Interviewer: The target is a PAS domain-containing protein from Lactobacillus delbrueckii: MKKRSKQAELAKIAQSEAPIALYQSKSKQIKAIAVSKGLCELYGLPAAELKQLLEQDLFAGLHLDDQPGVQADLTSFTNRDSSGYQSIYRIKLPGQEDYVLFQAQGKFLEDTDCFLVWYTEIVDQPPAGPDHG

The starting minibinder is: SDRQIAELQYFEPFVDDLIEKIKSGEIRSFRDFEREFRALRRVLVRRYGVSPRQVRRMYEVSLLLFDHFMN

Co-folded model of the target and the binder:
Amino acid sequence: MKKRSKQAELAKIAQSEAPIALYQSKSKQIKAIAVSKGLCELYGLPAAELKQLLEQDLFAGLHLDDQPGVQADLTSFTNRDSSGYQSIYRIKLPGQEDYVLFQAQGKFLEDTDCFLVWYTEIVDQPPAGPDHG
Amino acid sequence: SDRQIAELQYFEPFVDDLIEKIKSGEIRSFRDFEREFRALRRVLVRRYGVSPRQVRRMYEVSLLLFDHFMN
Repeated sequence: MKKRSKQAELAKIAQSEAPIALYQSKSKQIKAIAVSKGLCELYGLPAAELKQLLEQDLFAGLHLDDQPGVQADLTSFTNRDSSGYQSIYRIKLPGQEDYVLFQAQGKFLEDTDCFLVWYTEIVDQPPAGPDHG
Repeated sequence: SDRQIAELQYFEPFVDDLIEKIKSGEIRSFRDFEREFRALRRVLVRRYGVSPRQVRRMYEVSLLLFDHFMN
């Protein structure tokens, strides 16, 4: 892979409206290499702050009861025991009072130590109806 | 929920299939990718009512993966 192709790929990730991040798994450390505009919007943080948050604590805001399961899923994935990452968990985003349910899915980018993760908020409650807006 | 069904039963397997089809050569072009995604979009929208915003997000993820694995 050429250096310029890698830079173009990073730029496409950073500009995406989909909530995604690119991580690098190295030794005991996961680095947030890129975060998308969509993920920044979801967290309400600029990219530099969001990357720093995720590097300090990948589980920032995760419900304590969900952390062991998410850790196990991530460990299985980074050890290549599973072909894709998938977790469902409760998270309290910065500045929010309530937990929301997220699904994270991820794939290693072939021949790299980097993996792409995309996030979806799962809304299981009835839509906010006309009973109050 | 419909959102969970759409994600777990349709989009997650679609991503796995996409990568496999690119590696096998079944998907060789952007036109092939678009055909595959259009089939997914039809099910997500018509059967599960997935919002246009969420469909666009799924598309962007899929396109990033397509671009990576094709090159």

All structures and binding outcomes here are predictions from scoring modelled interfaces, not measurements.

The first round changes the binder's Q to Y at position 4, E to S at position 12 and H to K at position 68. What happens?

Designer: It is predicted to bind worse, so the start remains the working design. In binder helix 1, position 4 moves from target I122 to I88, and S12 hydrogen-bonds to target Q86, Q103 and Q105, where glutamate rested against Q105. In helix 3, K68 replaces histidine's hydrogen bond and packing with target E9 by a salt bridge. Binder L64 and F69 also lose hydrophobic contacts, which may outweigh the new polar ones.

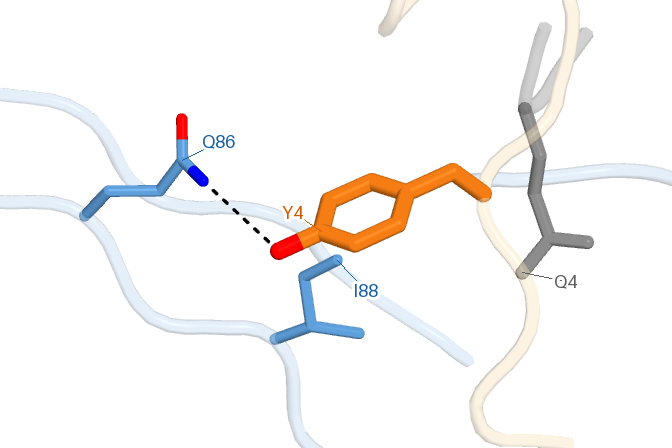
Q to Y at position 4 near target Q86 and I88, with the old binder laid onto the new pose, the old side chain gray, the new orange and target residues blue. Dashes in these pictures mark polar contacts in a single prediction; a bond that most other predictions lack is treated as absent in the text.

Interviewer: What about R to Y at position 56, in helix 3?

Designer: The score is essentially unchanged, and the swap is not kept. Arginine forms a salt bridge with target E17, which tyrosine only grazes, so that bridge seems to contribute little.

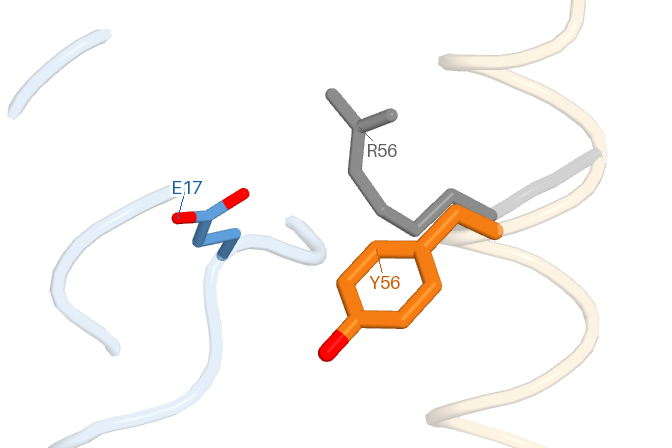
R to Y at position 56, beside target E17.

Interviewer: Next come R to E at position 56, R to F at position 57 and L to I at position 65.

Designer: Predicted binding is about the same, so the working design stands. Binder E56 gives up the bridge to target E17, while F57 keeps arginine's contacts with target A18 and P19 and adds E17. Binder I65 still meets target W118 but loses L116. Either these changes are all small or they offset one another.

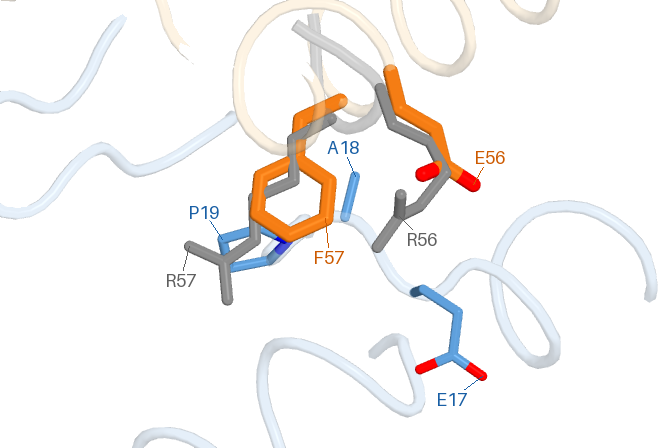
R to F at position 57 and R to E at position 56, with target E17, A18 and P19.

Interviewer: And R to E at position 3, L to I at position 8 and V to W at position 61?

Designer: That set is inferior by the score. Position 3 loses a faint contact with target V123, and position 8 comes off target Q103. In helix 3, valine sat against target W118, whereas tryptophan also reaches I20, K107 and L116. Meanwhile binder V15 loses target K107 and W118. The large ring may crowd helix 1 away, though its effect is not isolated.

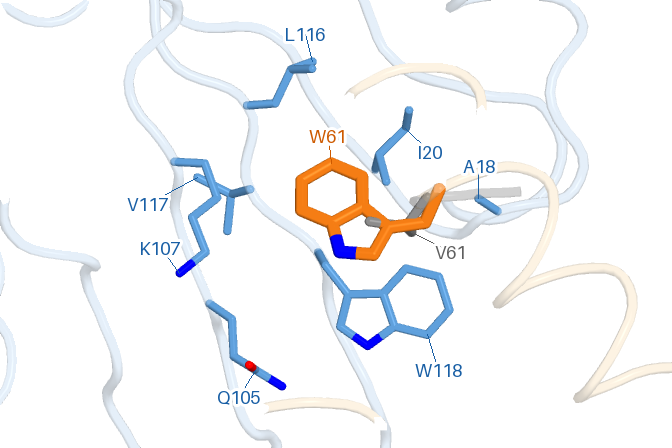
V to W at position 61, among target I20, K107, L116 and W118.

Interviewer: How does V to I at position 15 fare?

Designer: It comes out level by the score, and valine stays. Both side chains reach from helix 1 to target K107 and W118, so the extra carbon finds no new partner.

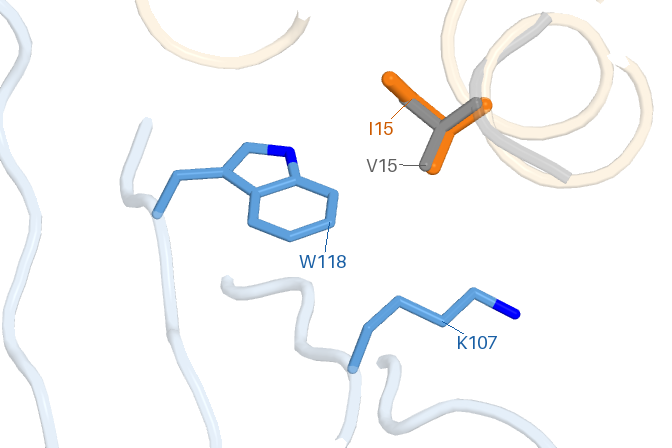
V to I at position 15, with target K107 and W118.

Interviewer: What does V to S at position 61 do?

Designer: The design is predicted to bind far worse. Valine lies against target W118, and with serine the binder cannot be placed reliably. Since this is a single swap, I infer that the interface needs a nonpolar side chain here. Serine offers the ring less surface and brings a hydroxyl that is costly to bury.

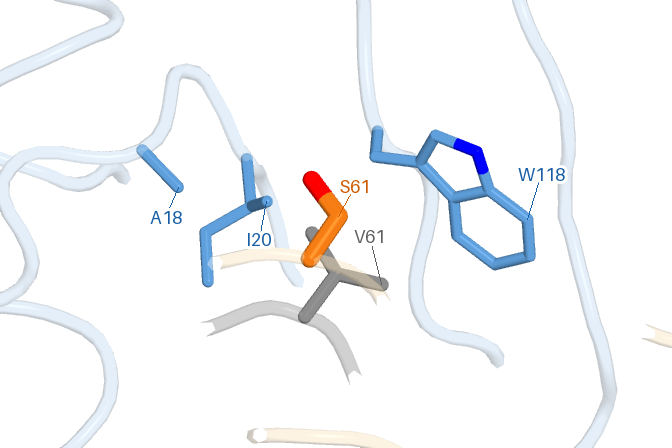
V to S at position 61, with target A18, I20 and W118.

Interviewer: Take E to K at position 7, L to M at position 65 and D to M at position 67.

Designer: By the score, it is far inferior. In helix 1, K7 loses glutamate's glancing contacts with target Q103 and T120. In helix 3, M65 keeps target L116 and W118 and adds K107, while M67 touches target K12 but cannot form aspartate's salt bridge. Removing two acids from a binder that faces lysines could be the cause, but the swaps cannot be separated.

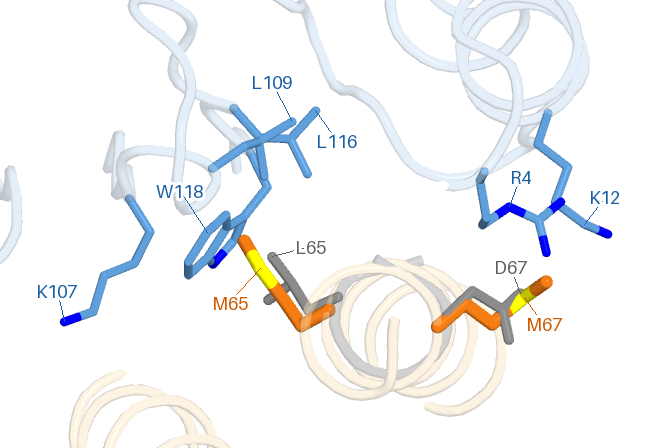
L to M at position 65 and D to M at position 67, with target K12, K107, L116 and W118.

Interviewer: What about E to R at position 7, I to F at position 19 and F to I at position 69?

Designer: Predicted binding is worse. Binder R7 has no stable partner, and F19 in helix 1 meets target K107 just as isoleucine did. In helix 3, F69 covered target L109 and E110, whereas I69 only brushes E110. Binder V15 also loses target W118. That lost packing may matter more than the contacts gained elsewhere.

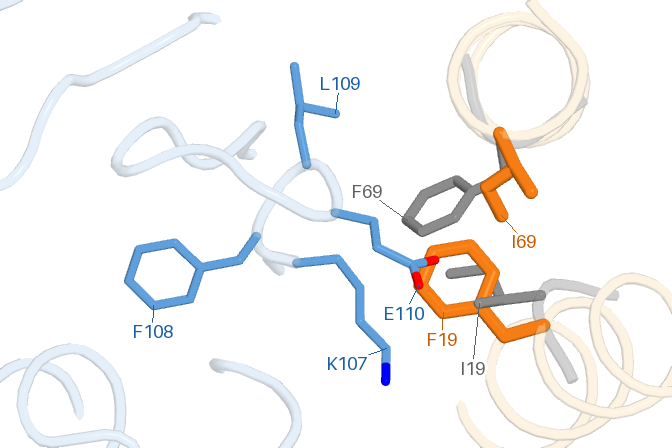
F to I at position 69 and I to F at position 19, with target K107, L109 and E110.

Interviewer: Now E to R at position 7 comes with L to S at position 64 and F to Q at position 69.

Designer: This variant is predicted to bind much worse. It has no dependable bound arrangement, so only the old contacts can be read: binder L64 against target K12 and I13, and binder F69 against target L109 and E110. Making both polar plausibly weakens the hydrophobic face of helix 3, though the charge reversal may contribute.

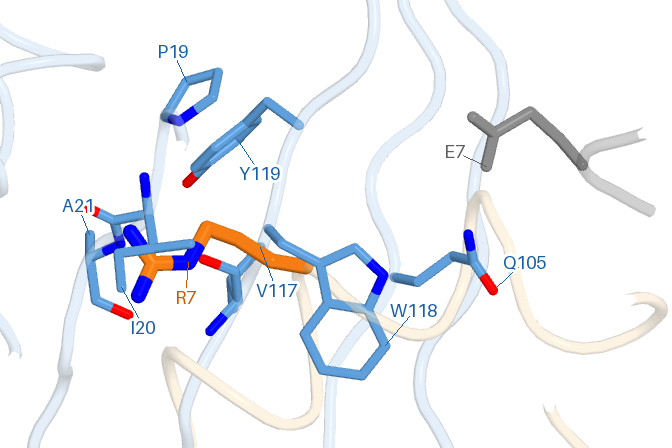
E to R at position 7, with the variant laid onto the earlier design's pose and target P19, I20, Q105 and W118 among the residues drawn.

Interviewer: And F to Q at position 11 alone?

Designer: Glutamine is inferior by the score. Phenylalanine in helix 1 rests on target W118, while glutamine only skims it and Q105. A flexible amide is probably a poor substitute for contact between two aromatic rings. The working design is still the starting sequence.

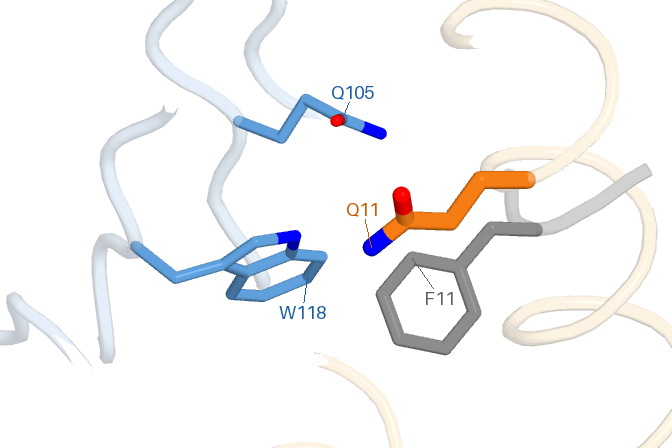
F to Q at position 11, beside target Q105 and W118.

Interviewer: The next round has R to N at position 57, L to I at position 64 and D to E at position 67.

Designer: Together they are predicted to bind better, and all three enter the working design. Binder N57 keeps target A18 but lets go of P19, binder I64 retains target K12 and I13, and binder E67 preserves the salt bridge to K12. Such similar contacts do not explain the gain. Glutamate's longer reach or isoleucine's shape might fit more comfortably, but no single swap can take the credit.

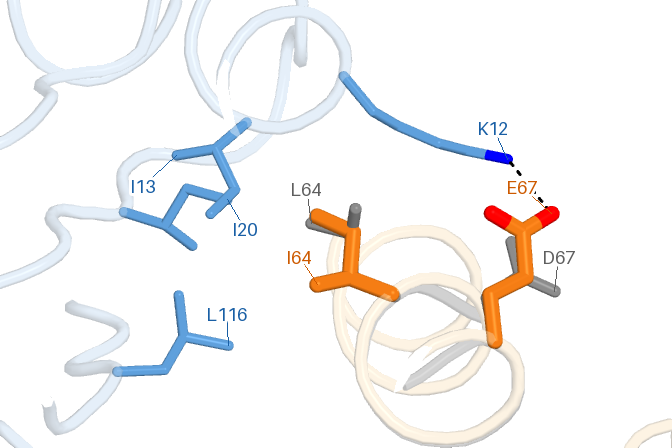
L to I at position 64 and D to E at position 67, with target K12, I13, I20 and L116.

Interviewer: From there, what of E to R at position 7, L to F at position 65 and E to P at position 67?

Designer: The result is far inferior by the score. In the working design, E7 hydrogen-bonds to target Q105 and T120, and arginine loses both bonds. Binder F65 spreads beyond target L116 and W118 to K107 and L109, while P67 forfeits the bridge to target K12. The binder shifts, and its F11 leaves target W118. Proline lacks the backbone hydrogen that a helix uses for bonding, so distortion of helix 3 is one possible cause.

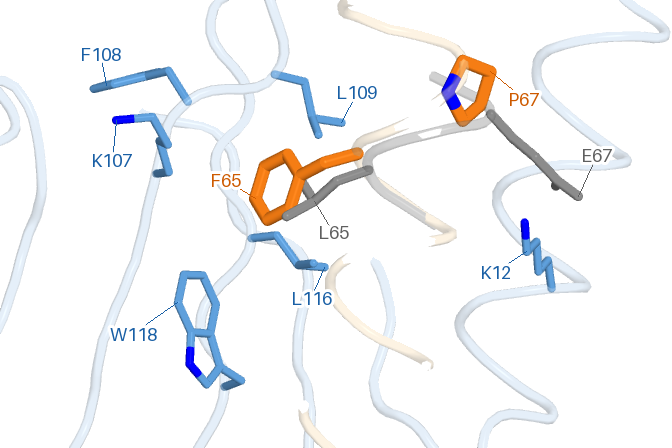
L to F at position 65 and E to P at position 67, with target K12, K107, L109, L116 and W118.

Interviewer: How about V to I at position 61?

Designer: There is no real difference in predicted binding, so valine remains. Isoleucine keeps target W118 and adds A18 and I20. The site appears to accept a slightly larger aliphatic side chain without rewarding it.

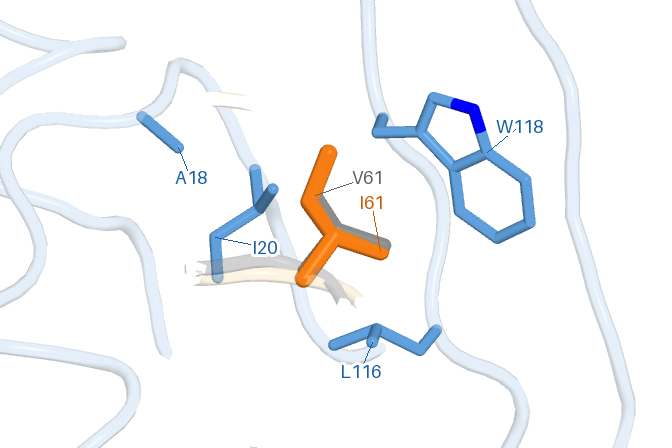
V to I at position 61, among target A18, I20, L116 and W118.

Interviewer: Then L to M at position 8, E to D at position 12 and L to S at position 65?

Designer: Binding is predicted to be far worse. Binder M8 loses leucine's contacts with target Q86 and Q103, and the shorter D12 no longer hydrogen-bonds to Q86. Where leucine lay against target L116 and W118, serine hardly reaches L109 and L116. The binder moves on the target, perhaps because both contacting helices lose support at once.

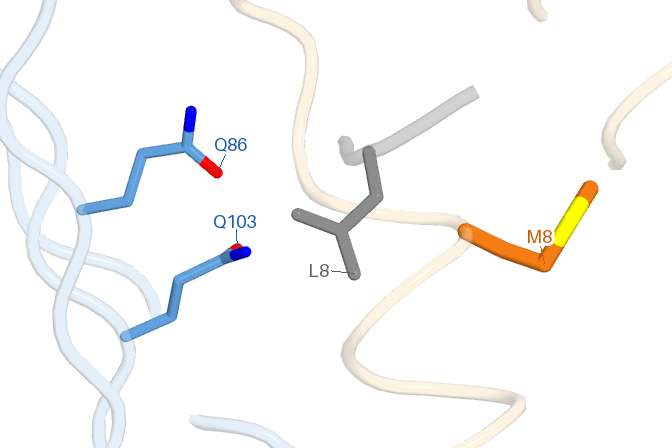
L to M at position 8, with target Q86 and Q103.

Interviewer: What does L to W at position 65 do by itself?

Designer: It is inferior by the score, and leucine stays. Tryptophan keeps target L116 and W118 and adds K107, F108 and L109, so lost contacts are not the explanation. The ring may simply be too bulky to sit comfortably. Touching more residues need not mean fitting better.

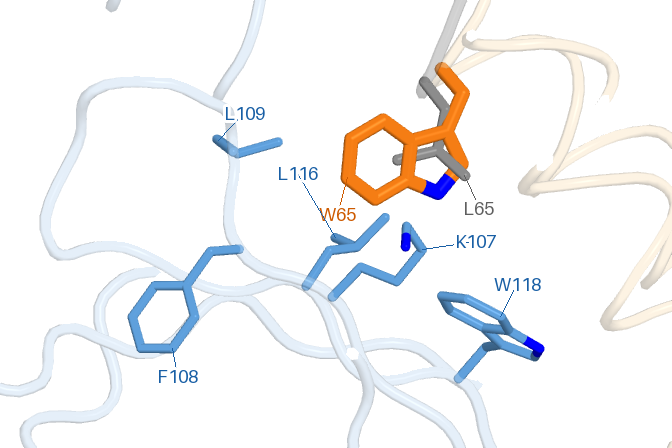
L to W at position 65, with target K107, F108, L109, L116 and W118.

Interviewer: And V to I at position 15, this time on the current working design?

Designer: Again the score hardly moves, and the swap is left out. Either residue contacts target K107 and W118, suggesting that the two are interchangeable in both backgrounds.

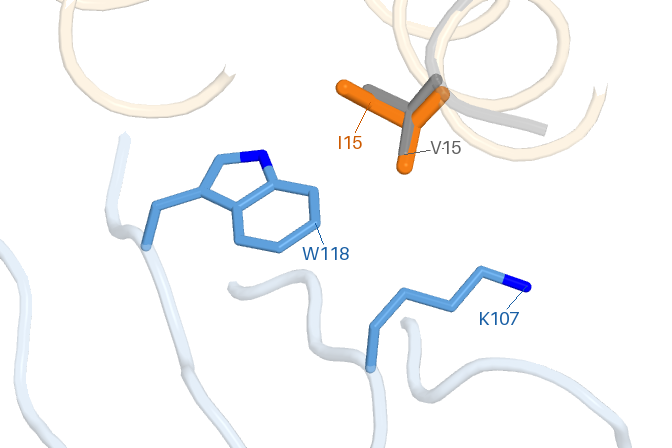
V to I at position 15, beside target K107 and W118.

Interviewer: What follows from Q to R at position 4, N to E at position 57 and L to M at position 63?

Designer: The variant is predicted to bind about equally well and is not adopted. Binder R4 keeps target I122 and adds a salt bridge to D124, and binder E57 touches target P19 as well as A18. In helix 3, M63 only grazes target K12, which leucine pressed against. The new bridge may be worth little in water, or the loss may cancel it.

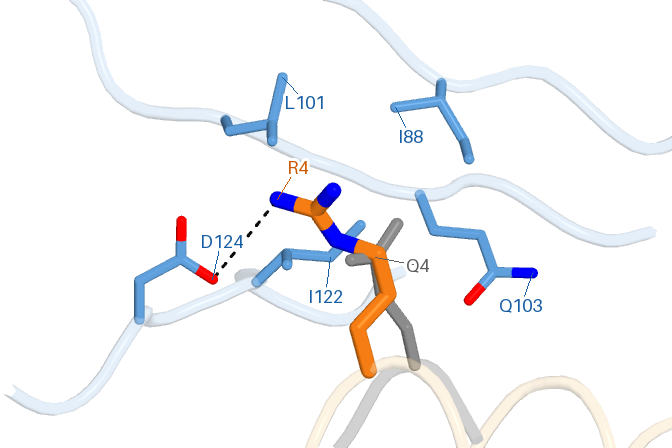
Q to R at position 4, with target I88, I122 and D124.

Interviewer: Consider S to E at position 1, V to F at position 15 and D to P at position 16.

Designer: That combination is much inferior by the score. At the binder's tip, E1 loses faint contacts with target I122 and D124. Binder F15 keeps target W118 but loses K107, and P16 removes the salt bridge to that lysine. The binder shifts, taking its L8 off target Q103 and its F11 off target W118. A proline beside a bulkier residue plausibly disturbs helix 1.

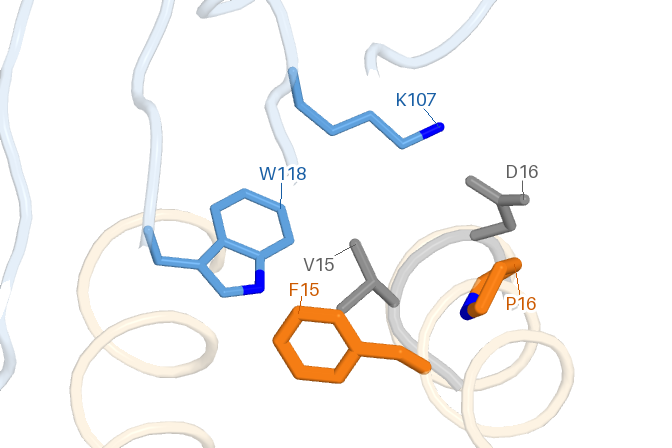
V to F at position 15 and D to P at position 16, with target K107 and W118.

Interviewer: What about P to N at position 13?

Designer: Asparagine is superior by the score and joins the working design. Neither residue has a lasting contact with the target, so the effect looks indirect. Elsewhere in helix 1, Q4 gains a hydrogen bond to the backbone of target E121, I5 settles against target I88, and the L8 backbone hydrogen-bonds to target Q105. Removing a proline from within the helix may let its first turns lie better against these strands.

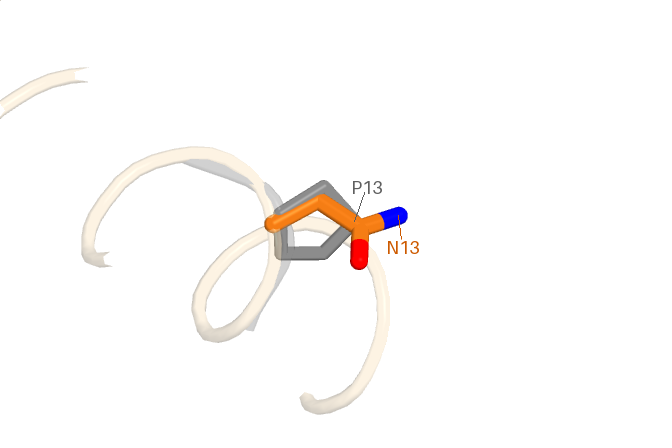
P to N at position 13, with no target residue close enough to be drawn.

Interviewer: Which design is best overall?

Designer: That one, which is predicted to bind far better than the start and has a confidently modelled interface. It carries P to N at position 13, R to N at position 57, L to I at position 64 and D to E at position 67.

Its sequence is: SDRQIAELQYFENFVDDLIEKIKSGEIRSFRDFEREFRALRRVLVRRYGVSPRQVRNMYEVSLILFEHFMN

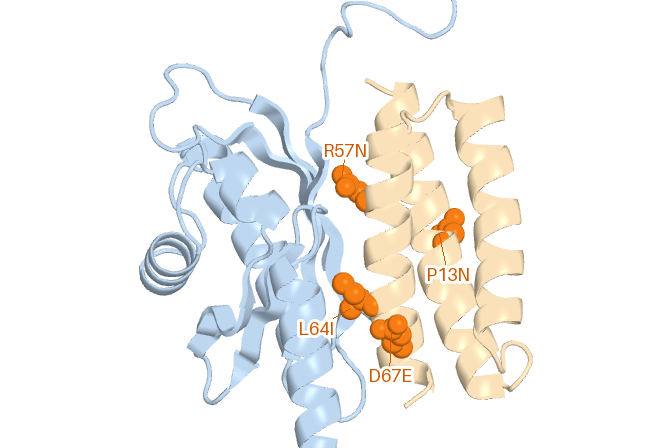
The whole final complex, with the target pale blue, the binder pale orange and side chains that differ from the start as orange spheres.

Interviewer: So what does this target want from a binder?

Designer: The predictions favor two helices presenting a closely fitted nonpolar surface around target W118 and L116. Single swaps support phenylalanine over glutamine at binder position 11, valine or isoleucine at 15 and 61, and leucine over tryptophan at 65. Combined swaps suggest, less directly, keeping leucine at 8, an aliphatic residue at 64 and phenylalanine at 69.

Around that core, the best model pairs binder D16 with target K107, binder E67 with target K12 and binder K23 with target E110. Binder Q4, E12, E60 and H68 supply hydrogen bonds, although none of these polar positions is tested alone. Positions 56 and 57 appear to accept varied chemistry.

The predictions disfavor serine at 61, glutamine at 11 and tryptophan at 65. Large rings at 15 or 61, a positive charge at 7 and loss of the acid at 16 or 67 occur only in inferior combinations, so they warrant caution without being individually to blame. Proline is best kept out of the contacting helices: both rounds that add one are predicted to bind far worse, and replacing the one at 13 improves predicted binding even though it has no stable contact with the target.